Researcher: The site on this ArsR family transcriptional regulator from Thermoprotei is mostly strands, where small and hydrophobic side chains lie among charged ones. How does a nanobody cover the greasy parts while satisfying the polar groups beside them?

The target sequence is: MVLKISKSNILKIILDELEEAGGAMRDKDLFEILRRDIPDLSMKEFIRYLLILEFNGCIDVSTIGENLRAVNLIKKCQEKEESSSEEES

The starting nanobody is: QVQLQESGGGLVQAGGSLRLSCAASGTIISTSHSGWYRQAPGKEREFVATITFNGVTFYADSVKGRFTISRDNAKNTVYLQMNSLKPEDTAVYYCAVKEIGSPTTSREFRYWGQGTQVTVSS

Predicted starting complex, target first:
Amino acid sequence: MVLKISKSNILKIILDELEEAGGAMRDKDLFEILRRDIPDLSMKEFIRYLLILEFNGCIDVSTIGENLRAVNLIKKCQEKEESSSEEES
Amino acid sequence: QVQLQESGGGLVQAGGSLRLSCAASGTIISTSHSGWYRQAPGKEREFVATITFNGVTFYADSVKGRFTISRDNAKNTVYLQMNSLKPEDTAVYYCAVKEIGSPTTSREFRYWGQGTQVTVSS
Repeated sequence: MVLKISKSNILKIILDELEEAGGAMRDKDLFEILRRDIPDLSMKEFIRYLLILEFNGCIDVSTIGENLRAVNLIKKCQEKEESSSEEES
Repeated sequence: QVQLQESGGGLVQAGGSLRLSCAASGTIISTSHSGWYRQAPGKEREFVATITFNGVTFYADSVKGRFTISRDNAKNTVYLQMNSLKPEDTAVYYCAVKEIGSPTTSREFRYWGQGTQVTVSS
């Protein structure tokens, strides 16, 4: 039985995988890990999820070689800036 | 302004070692991605090694096991230790830095040094 995974859950999974990997992964390695849980995930959808996270400042994507990108965790955006800034000064 | 100064290049026999240094000013290495790239005559610049702001390293297959990227955050300096050098490692080596921040402009490394020549003779 395959559970349906929503868009928001997929974005969270990406951020969790990056955190567990020490903060960075190759894009291809991340894609392979996601496909284990989401067998029908296309490369086009994966690229789109990375763009969403990158645009929101949650990750950095850096081209480091031909067909080689590093995906780097900046912050876990499910908390949005209000959670990360709730620390009292 | 950002300045990257490479040093440590030179002429070395095959099988030898060199250590390259990249001293940075105007940017903070500990909150940046840093990398080494190289360009041989008549070839395109190619990736050698990177160290992310989190300290995670990536290497080109051609240098894996022989080259080690590291950094000293207190000295704001990135290093490339090159062991078991081969004639095909001959190139100009460039230090590159990408600051973490506004990701909407480019995924490419923005700041580059002038390069240091490495020549490996047989």

Modeller: All structures and mutation effects here are inferred from prediction, not measured. Numbering runs sequentially along each chain, without an antibody scheme, and every mutation is in the nanobody. Initially its framework and CDR2 gather around target I64, while CDR3 runs beside target residues 60 to 64.

Researcher: Would a design with E108L and F109Y lose its grip?

Modeller: Yes, its predicted grip loosens sharply. In CDR3, E108 rests on target T63 and F109 on target I64. The variant has no reliable pose, so I cannot say which change is responsible.

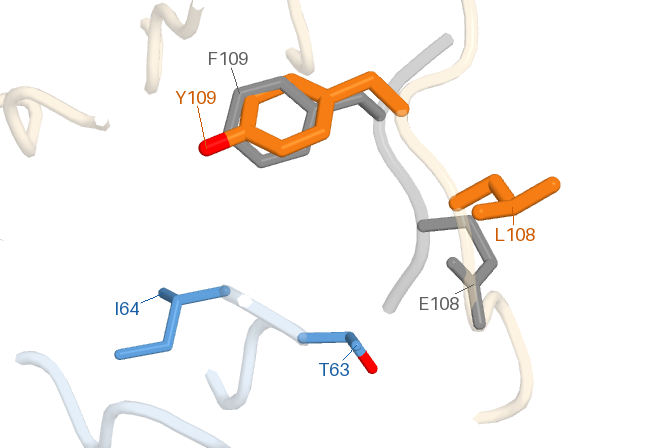
E108L and F109Y beside target T63 and I64, with old side chains gray, new ones orange and target residues blue. Here and below, any dashes link polar atoms that lie close in one sampled model; a bond that most other predictions lack is treated as absent in the text.

Researcher: Do T104S and F109Y reduce binding?

Modeller: No, predicted binding increases, and both enter the baseline. CDR3 position 104 has no lasting contact either way. Y109 trades packing on target I64 for a light touch on target S62 and T63, polar neighbours that may suit a hydroxyl, though the contacts do not clearly explain the gain. Tolerance of Y109 here casts suspicion on E108L.

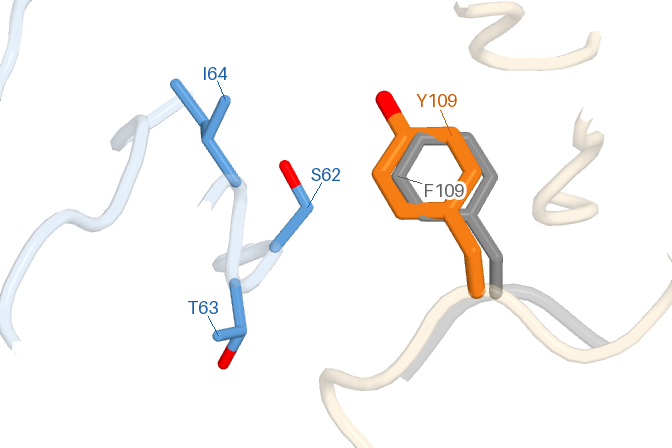
F109Y near target S62, T63 and I64.

Researcher: Are H33Y and N54G bad news?

Modeller: Yes, predicted binding suffers badly, with no dependable pose. H33 in CDR1 hydrogen-bonds to target D60 and N72, and N54 in CDR2 to the backbone of target G23. Tyrosine reaches farther than histidine and glycine has no side chain, so either could disrupt these bonds.

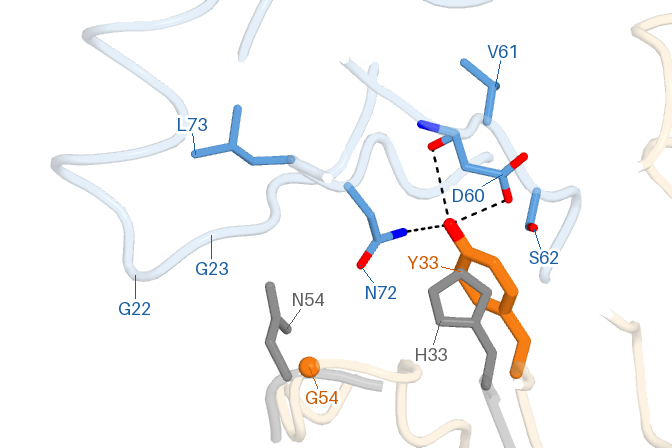
H33Y and N54G with target G23, D60 and N72.

Researcher: Would F58W loosen the grip?

Modeller: Yes, the modelled grip is far weaker, and placement becomes uncertain. F58 in CDR2 covers target A24, M25, R26, I64 and A70. The larger indole may not fit among its present neighbours.

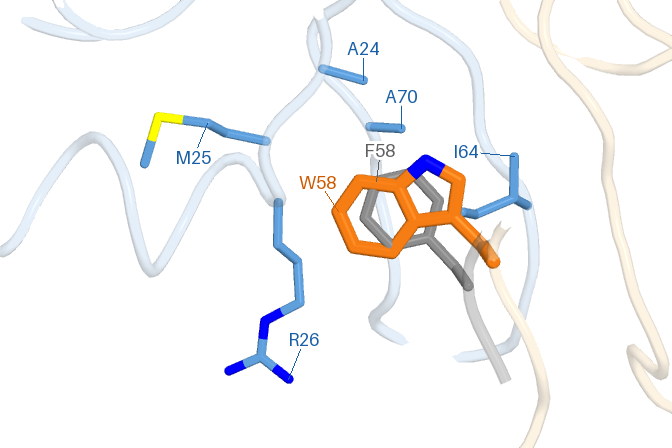
F58W against target A24, M25, R26, I64 and A70.

Researcher: Do T50I and N54S reduce binding?

Modeller: Yes, predicted binding falls steeply, leaving no trustworthy pose. In CDR2, isoleucine adds bulk where T50 meets target I64, while serine may be too short to reach the target G23 backbone as N54 does. The effects cannot be separated.

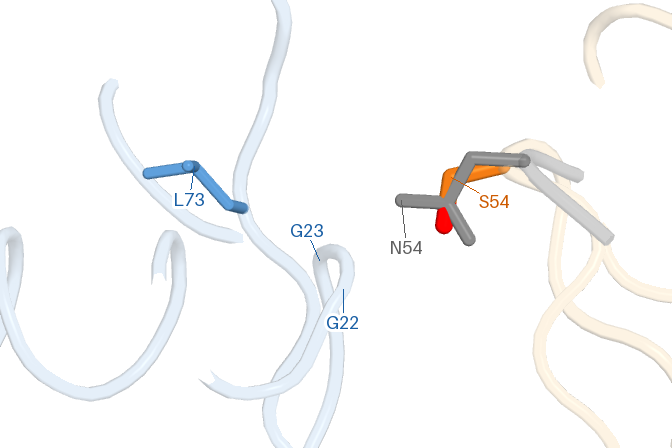
N54S near target G22, G23 and L73.

Researcher: Do F58G and E108L spell trouble?

Modeller: Yes, expected binding suffers greatly, and the binder finds no settled position. Glycine removes the whole ring from the patch around target A24 and A70, while leucine replaces the acid beside target T63. Either could hurt.

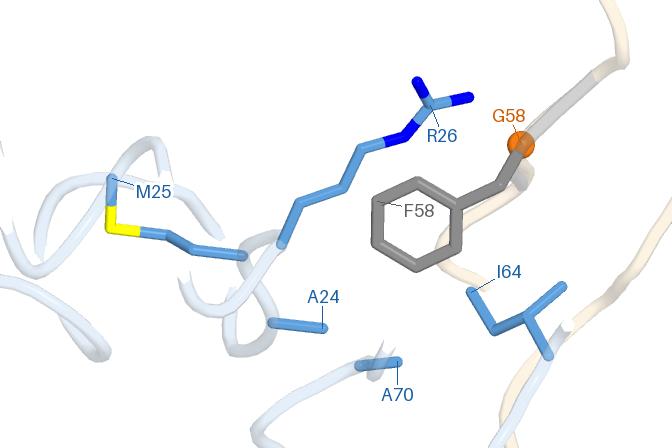
F58G overlaid on the baseline pose, near target A24, I64 and A70.

Researcher: Would F58E cost it grip?

Modeller: Yes, predicted grip drops sharply, without a credible pose. Glutamate could in principle pair with target R26, but it puts a charge where the ring covers target A24, I64 and A70, which is probably costly.

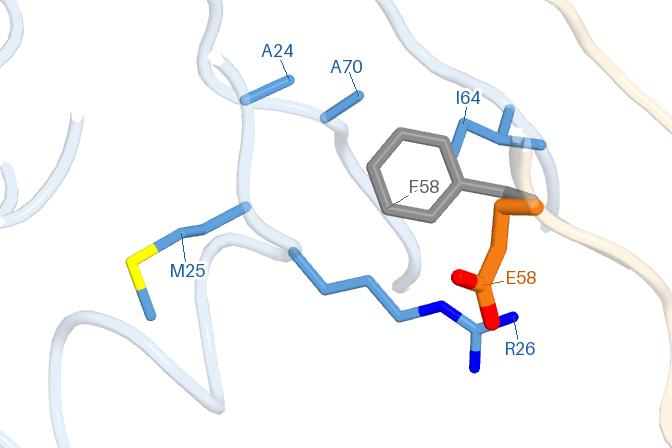
F58E overlaid on the baseline pose, near target A24, R26, I64 and A70.

Researcher: Do F58Y and R107T reduce binding?

Modeller: Yes, computed binding is much lower, and the pose is unresolved. Tyrosine adds a hydroxyl at the hydrophobic patch. In CDR3, R107 forms a salt bridge with target E54, lies against target V61 and S62, and pairs backbones with target T63. Threonine cannot supply that charge or reach, but either mutation might be responsible.

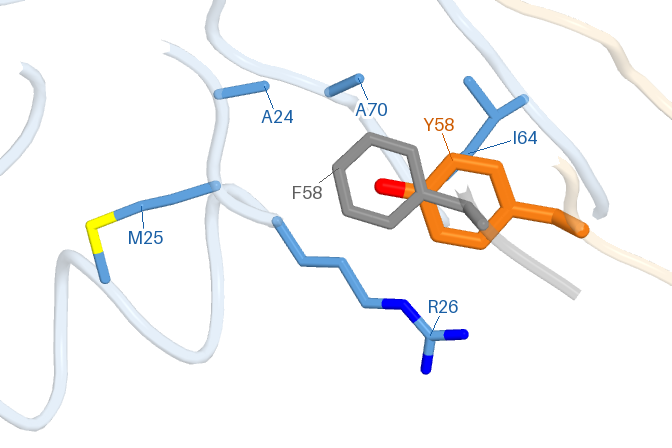
F58Y beside target A24, R26, I64 and A70.

Researcher: Are F58L and Y59F bad news?

Modeller: Yes, predicted binding suffers heavily. L58 keeps the ring's other contacts but loses target I64, and framework Y37 loses its hydrogen bond to that residue's backbone. F59 in CDR2 keeps its backbone bond to target R26. Binder D61 gains a salt bridge to that arginine, which apparently cannot offset the poorer hold on target I64.

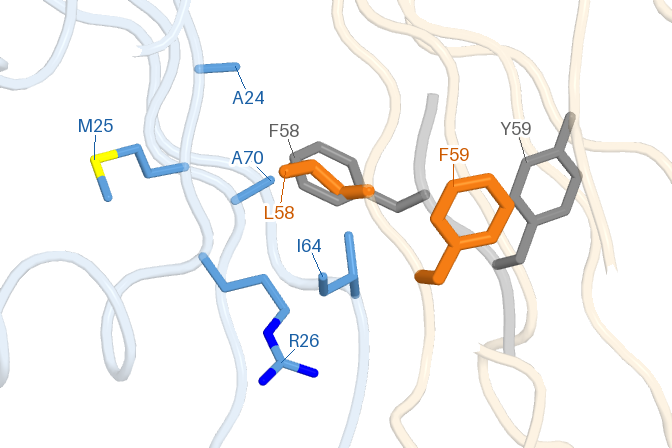
F58L and Y59F with target A24, R26, I64 and A70.

Researcher: Would P103G and Y109F weaken the grip?

Modeller: Yes, the modelled grip loosens, though less drastically. CDR3 position 103 makes no consistent contact, and F109 only grazes target T63 and I64. Binder K98 regains hydrogen bonds to the target, so contacts explain little. The missing hydroxyl or a floppier loop could be the cause.

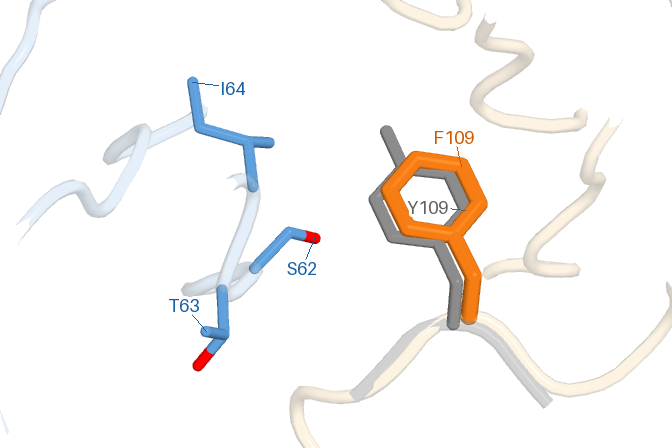
Y109F near target S62, T63 and I64.

Researcher: Do P103G and R107Y reduce binding?

Modeller: Yes, predicted binding drops a long way. Position 103 stays off the target, while Y107 merely brushes target T63, giving up the bridge to target E54, the packing and the backbone pairing. That loss is the likely cause, although P103G may contribute.

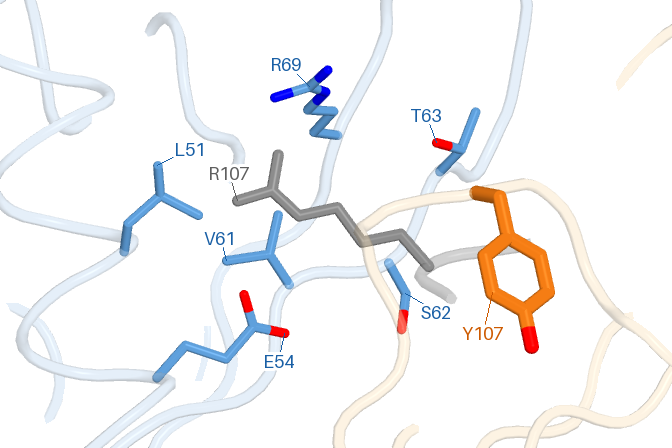
R107Y with target E54, V61, S62 and T63.

Researcher: Is K98F bad news?

Modeller: Yes, expected binding suffers severely, with no stable placement. K98 in CDR3 forms a salt bridge with target D60 and lies against target S62. A neutral ring would crowd that acid without balancing its charge.

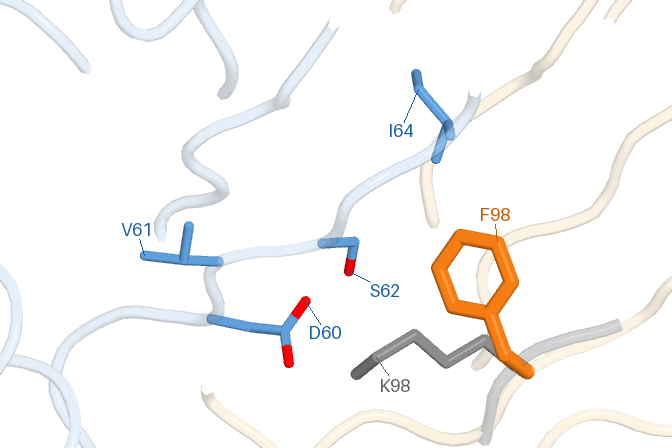
K98F beside target D60, V61 and S62.

Researcher: Would T52F make it lose grip?

Modeller: No, its predicted grip tightens, and F52 joins the baseline. In CDR2, threonine hardly reaches target A24 and N72, whereas phenylalanine packs against both, plus target I64 and A70. The ring seems to fill space left above the small alanines. Binder F53 and N54 also gain contacts with target N72.

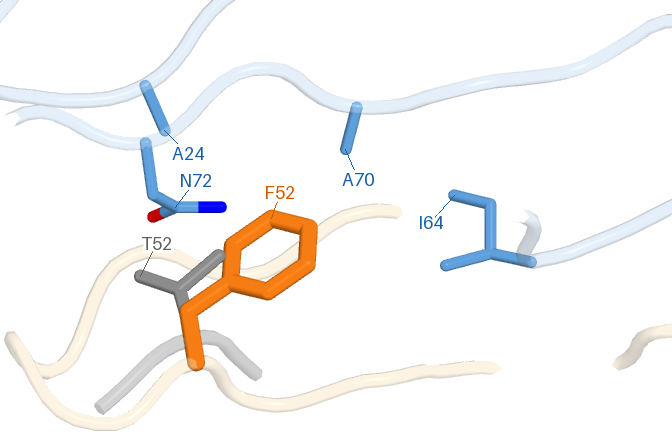
T52F against target A24, I64, A70 and N72.

Researcher: Do F58W and S102R reduce binding?

Modeller: No, computed binding increases, and both carry forward. W58 keeps target A24, M25, R26 and A70, and exchanges target I64 for L68. CDR3 position 102 has no persistent contact before or after. Tryptophan fares badly in the earlier background, so perhaps F52, now covering target I64, lets it settle differently. An indirect contribution from R102 remains possible.

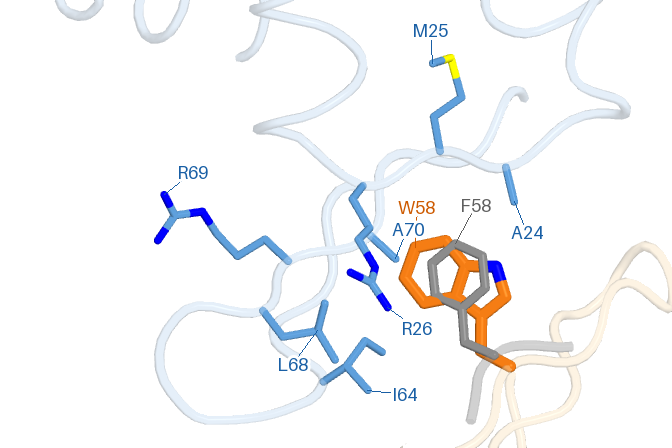
F58W with target A24, M25, R26, I64, L68 and A70.

Researcher: Do F52L and W58F spell trouble?

Modeller: Yes, predicted binding suffers greatly, and the pose shifts. L52 loses target A24 and N72, while F58 loses target A24, M25 and A70 and picks up I64. Binder Y37 also lets go of target I64. Shrinking both side chains seems to uncover the patch around target A24.

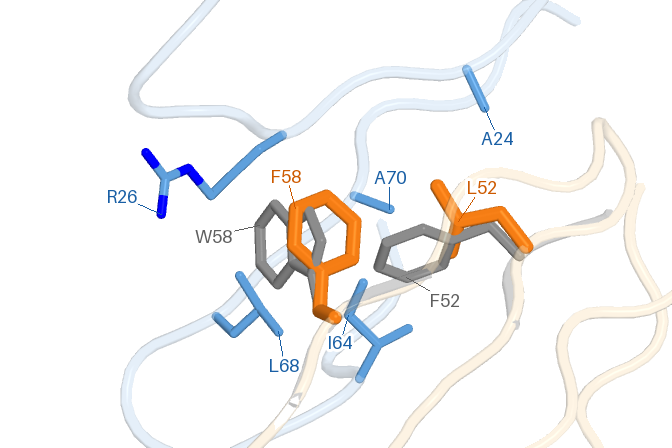
F52L and W58F near target A24, I64 and A70, with the old binder overlaid on the new pose.

Researcher: Would F52L alone loosen the grip?

Modeller: Yes, the modelled grip is far looser. Leucine keeps target A24 and A70 but misses target I64 and N72, and binder W58 slips off target A24. Hydrophobicity alone seems insufficient without the ring's breadth.

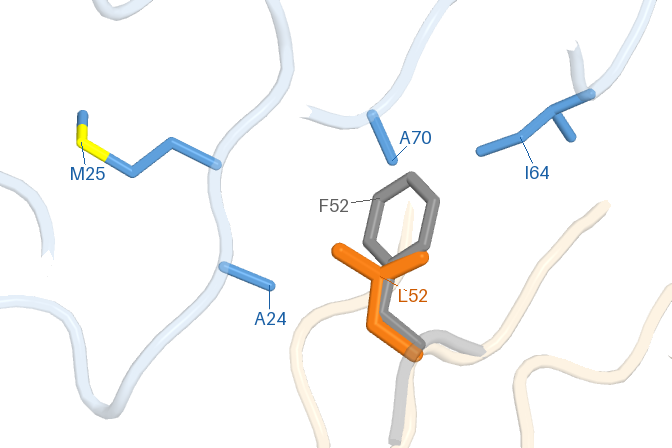
F52L near target A24, I64 and A70, with the old binder overlaid on the new pose.

Researcher: Does W58D reduce binding?

Modeller: Yes, predicted binding falls sharply, and no convincing pose emerges. A short acid cannot replace the indole over target A24, M25, L68 and A70. As with glutamate, nearby target R26 apparently offers too little compensation.

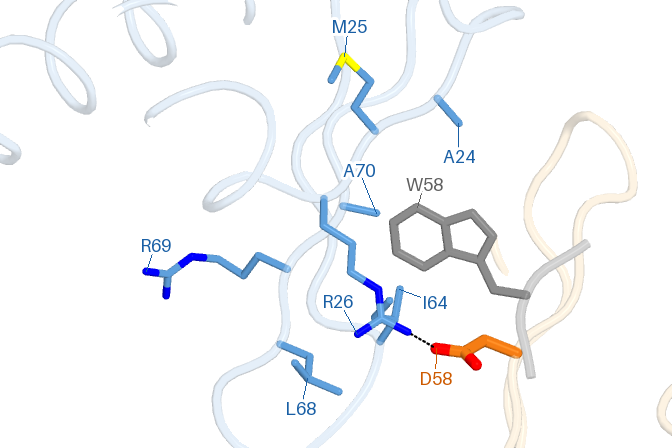
W58D among target A24, M25, R26, L68 and A70.

Researcher: Are N54P and K98G bad news?

Modeller: Yes, expected binding suffers badly, leaving the pose uncertain. Proline cannot donate N54's hydrogen bond to target G23 and constrains the loop. Glycine removes K98's bridge to target D60 and its hydrogen bonds to target V61 and S62. Either could account for the fall.

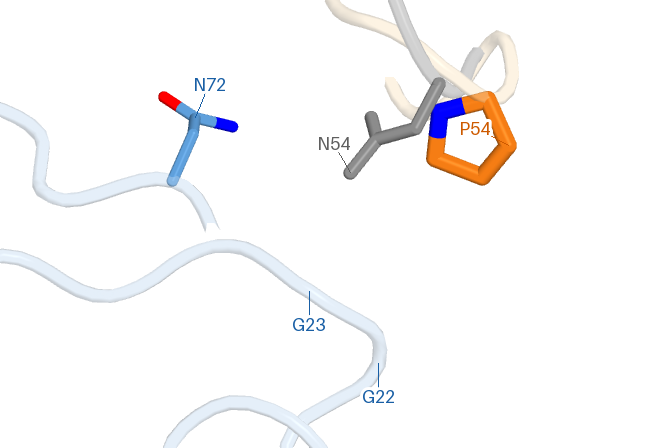
N54P overlaid on the baseline pose, near target G22, G23 and N72.

Researcher: Which design is best overall?

Modeller: The one carrying T52F, F58W, S102R, T104S and F109Y. It has a confidently modelled interface and is predicted to bind far better than the start.

Its sequence is: QVQLQESGGGLVQAGGSLRLSCAASGTIISTSHSGWYRQAPGKEREFVATIFFNGVTWYADSVKGRFTISRDNAKNTVYLQMNSLKPEDTAVYYCAVKEIGRPSTSREYRYWGQGTQVTVSS

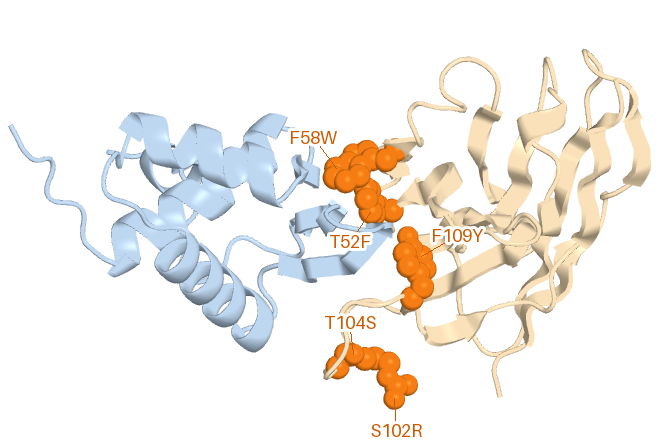
The final complex, with the target pale blue, the binder pale orange and side chains that differ from the start as orange spheres.

Researcher: What does this target want from a binder?

Modeller: The predictions favor aromatic rings at binder positions 52 and 58, covering target A24, I64, L68 and A70 between them. Phenylalanine suits 52, while tryptophan at 58 helps only in a design that also has F52 and R102. Framework Y37 and F47 complete the packing around target I64.

Around that core, they favor positive side chains, with binder K98 facing target D60 and binder R107 facing target E54. Binder H33 and N54 supply hydrogen bonds and seem worth keeping, although neither they nor R107 are mutated alone. The separate value of R102, S104 and Y109 is likewise unresolved. The predictions argue against leucine at 52, acids or smaller side chains at 58, and removing the charge at 98.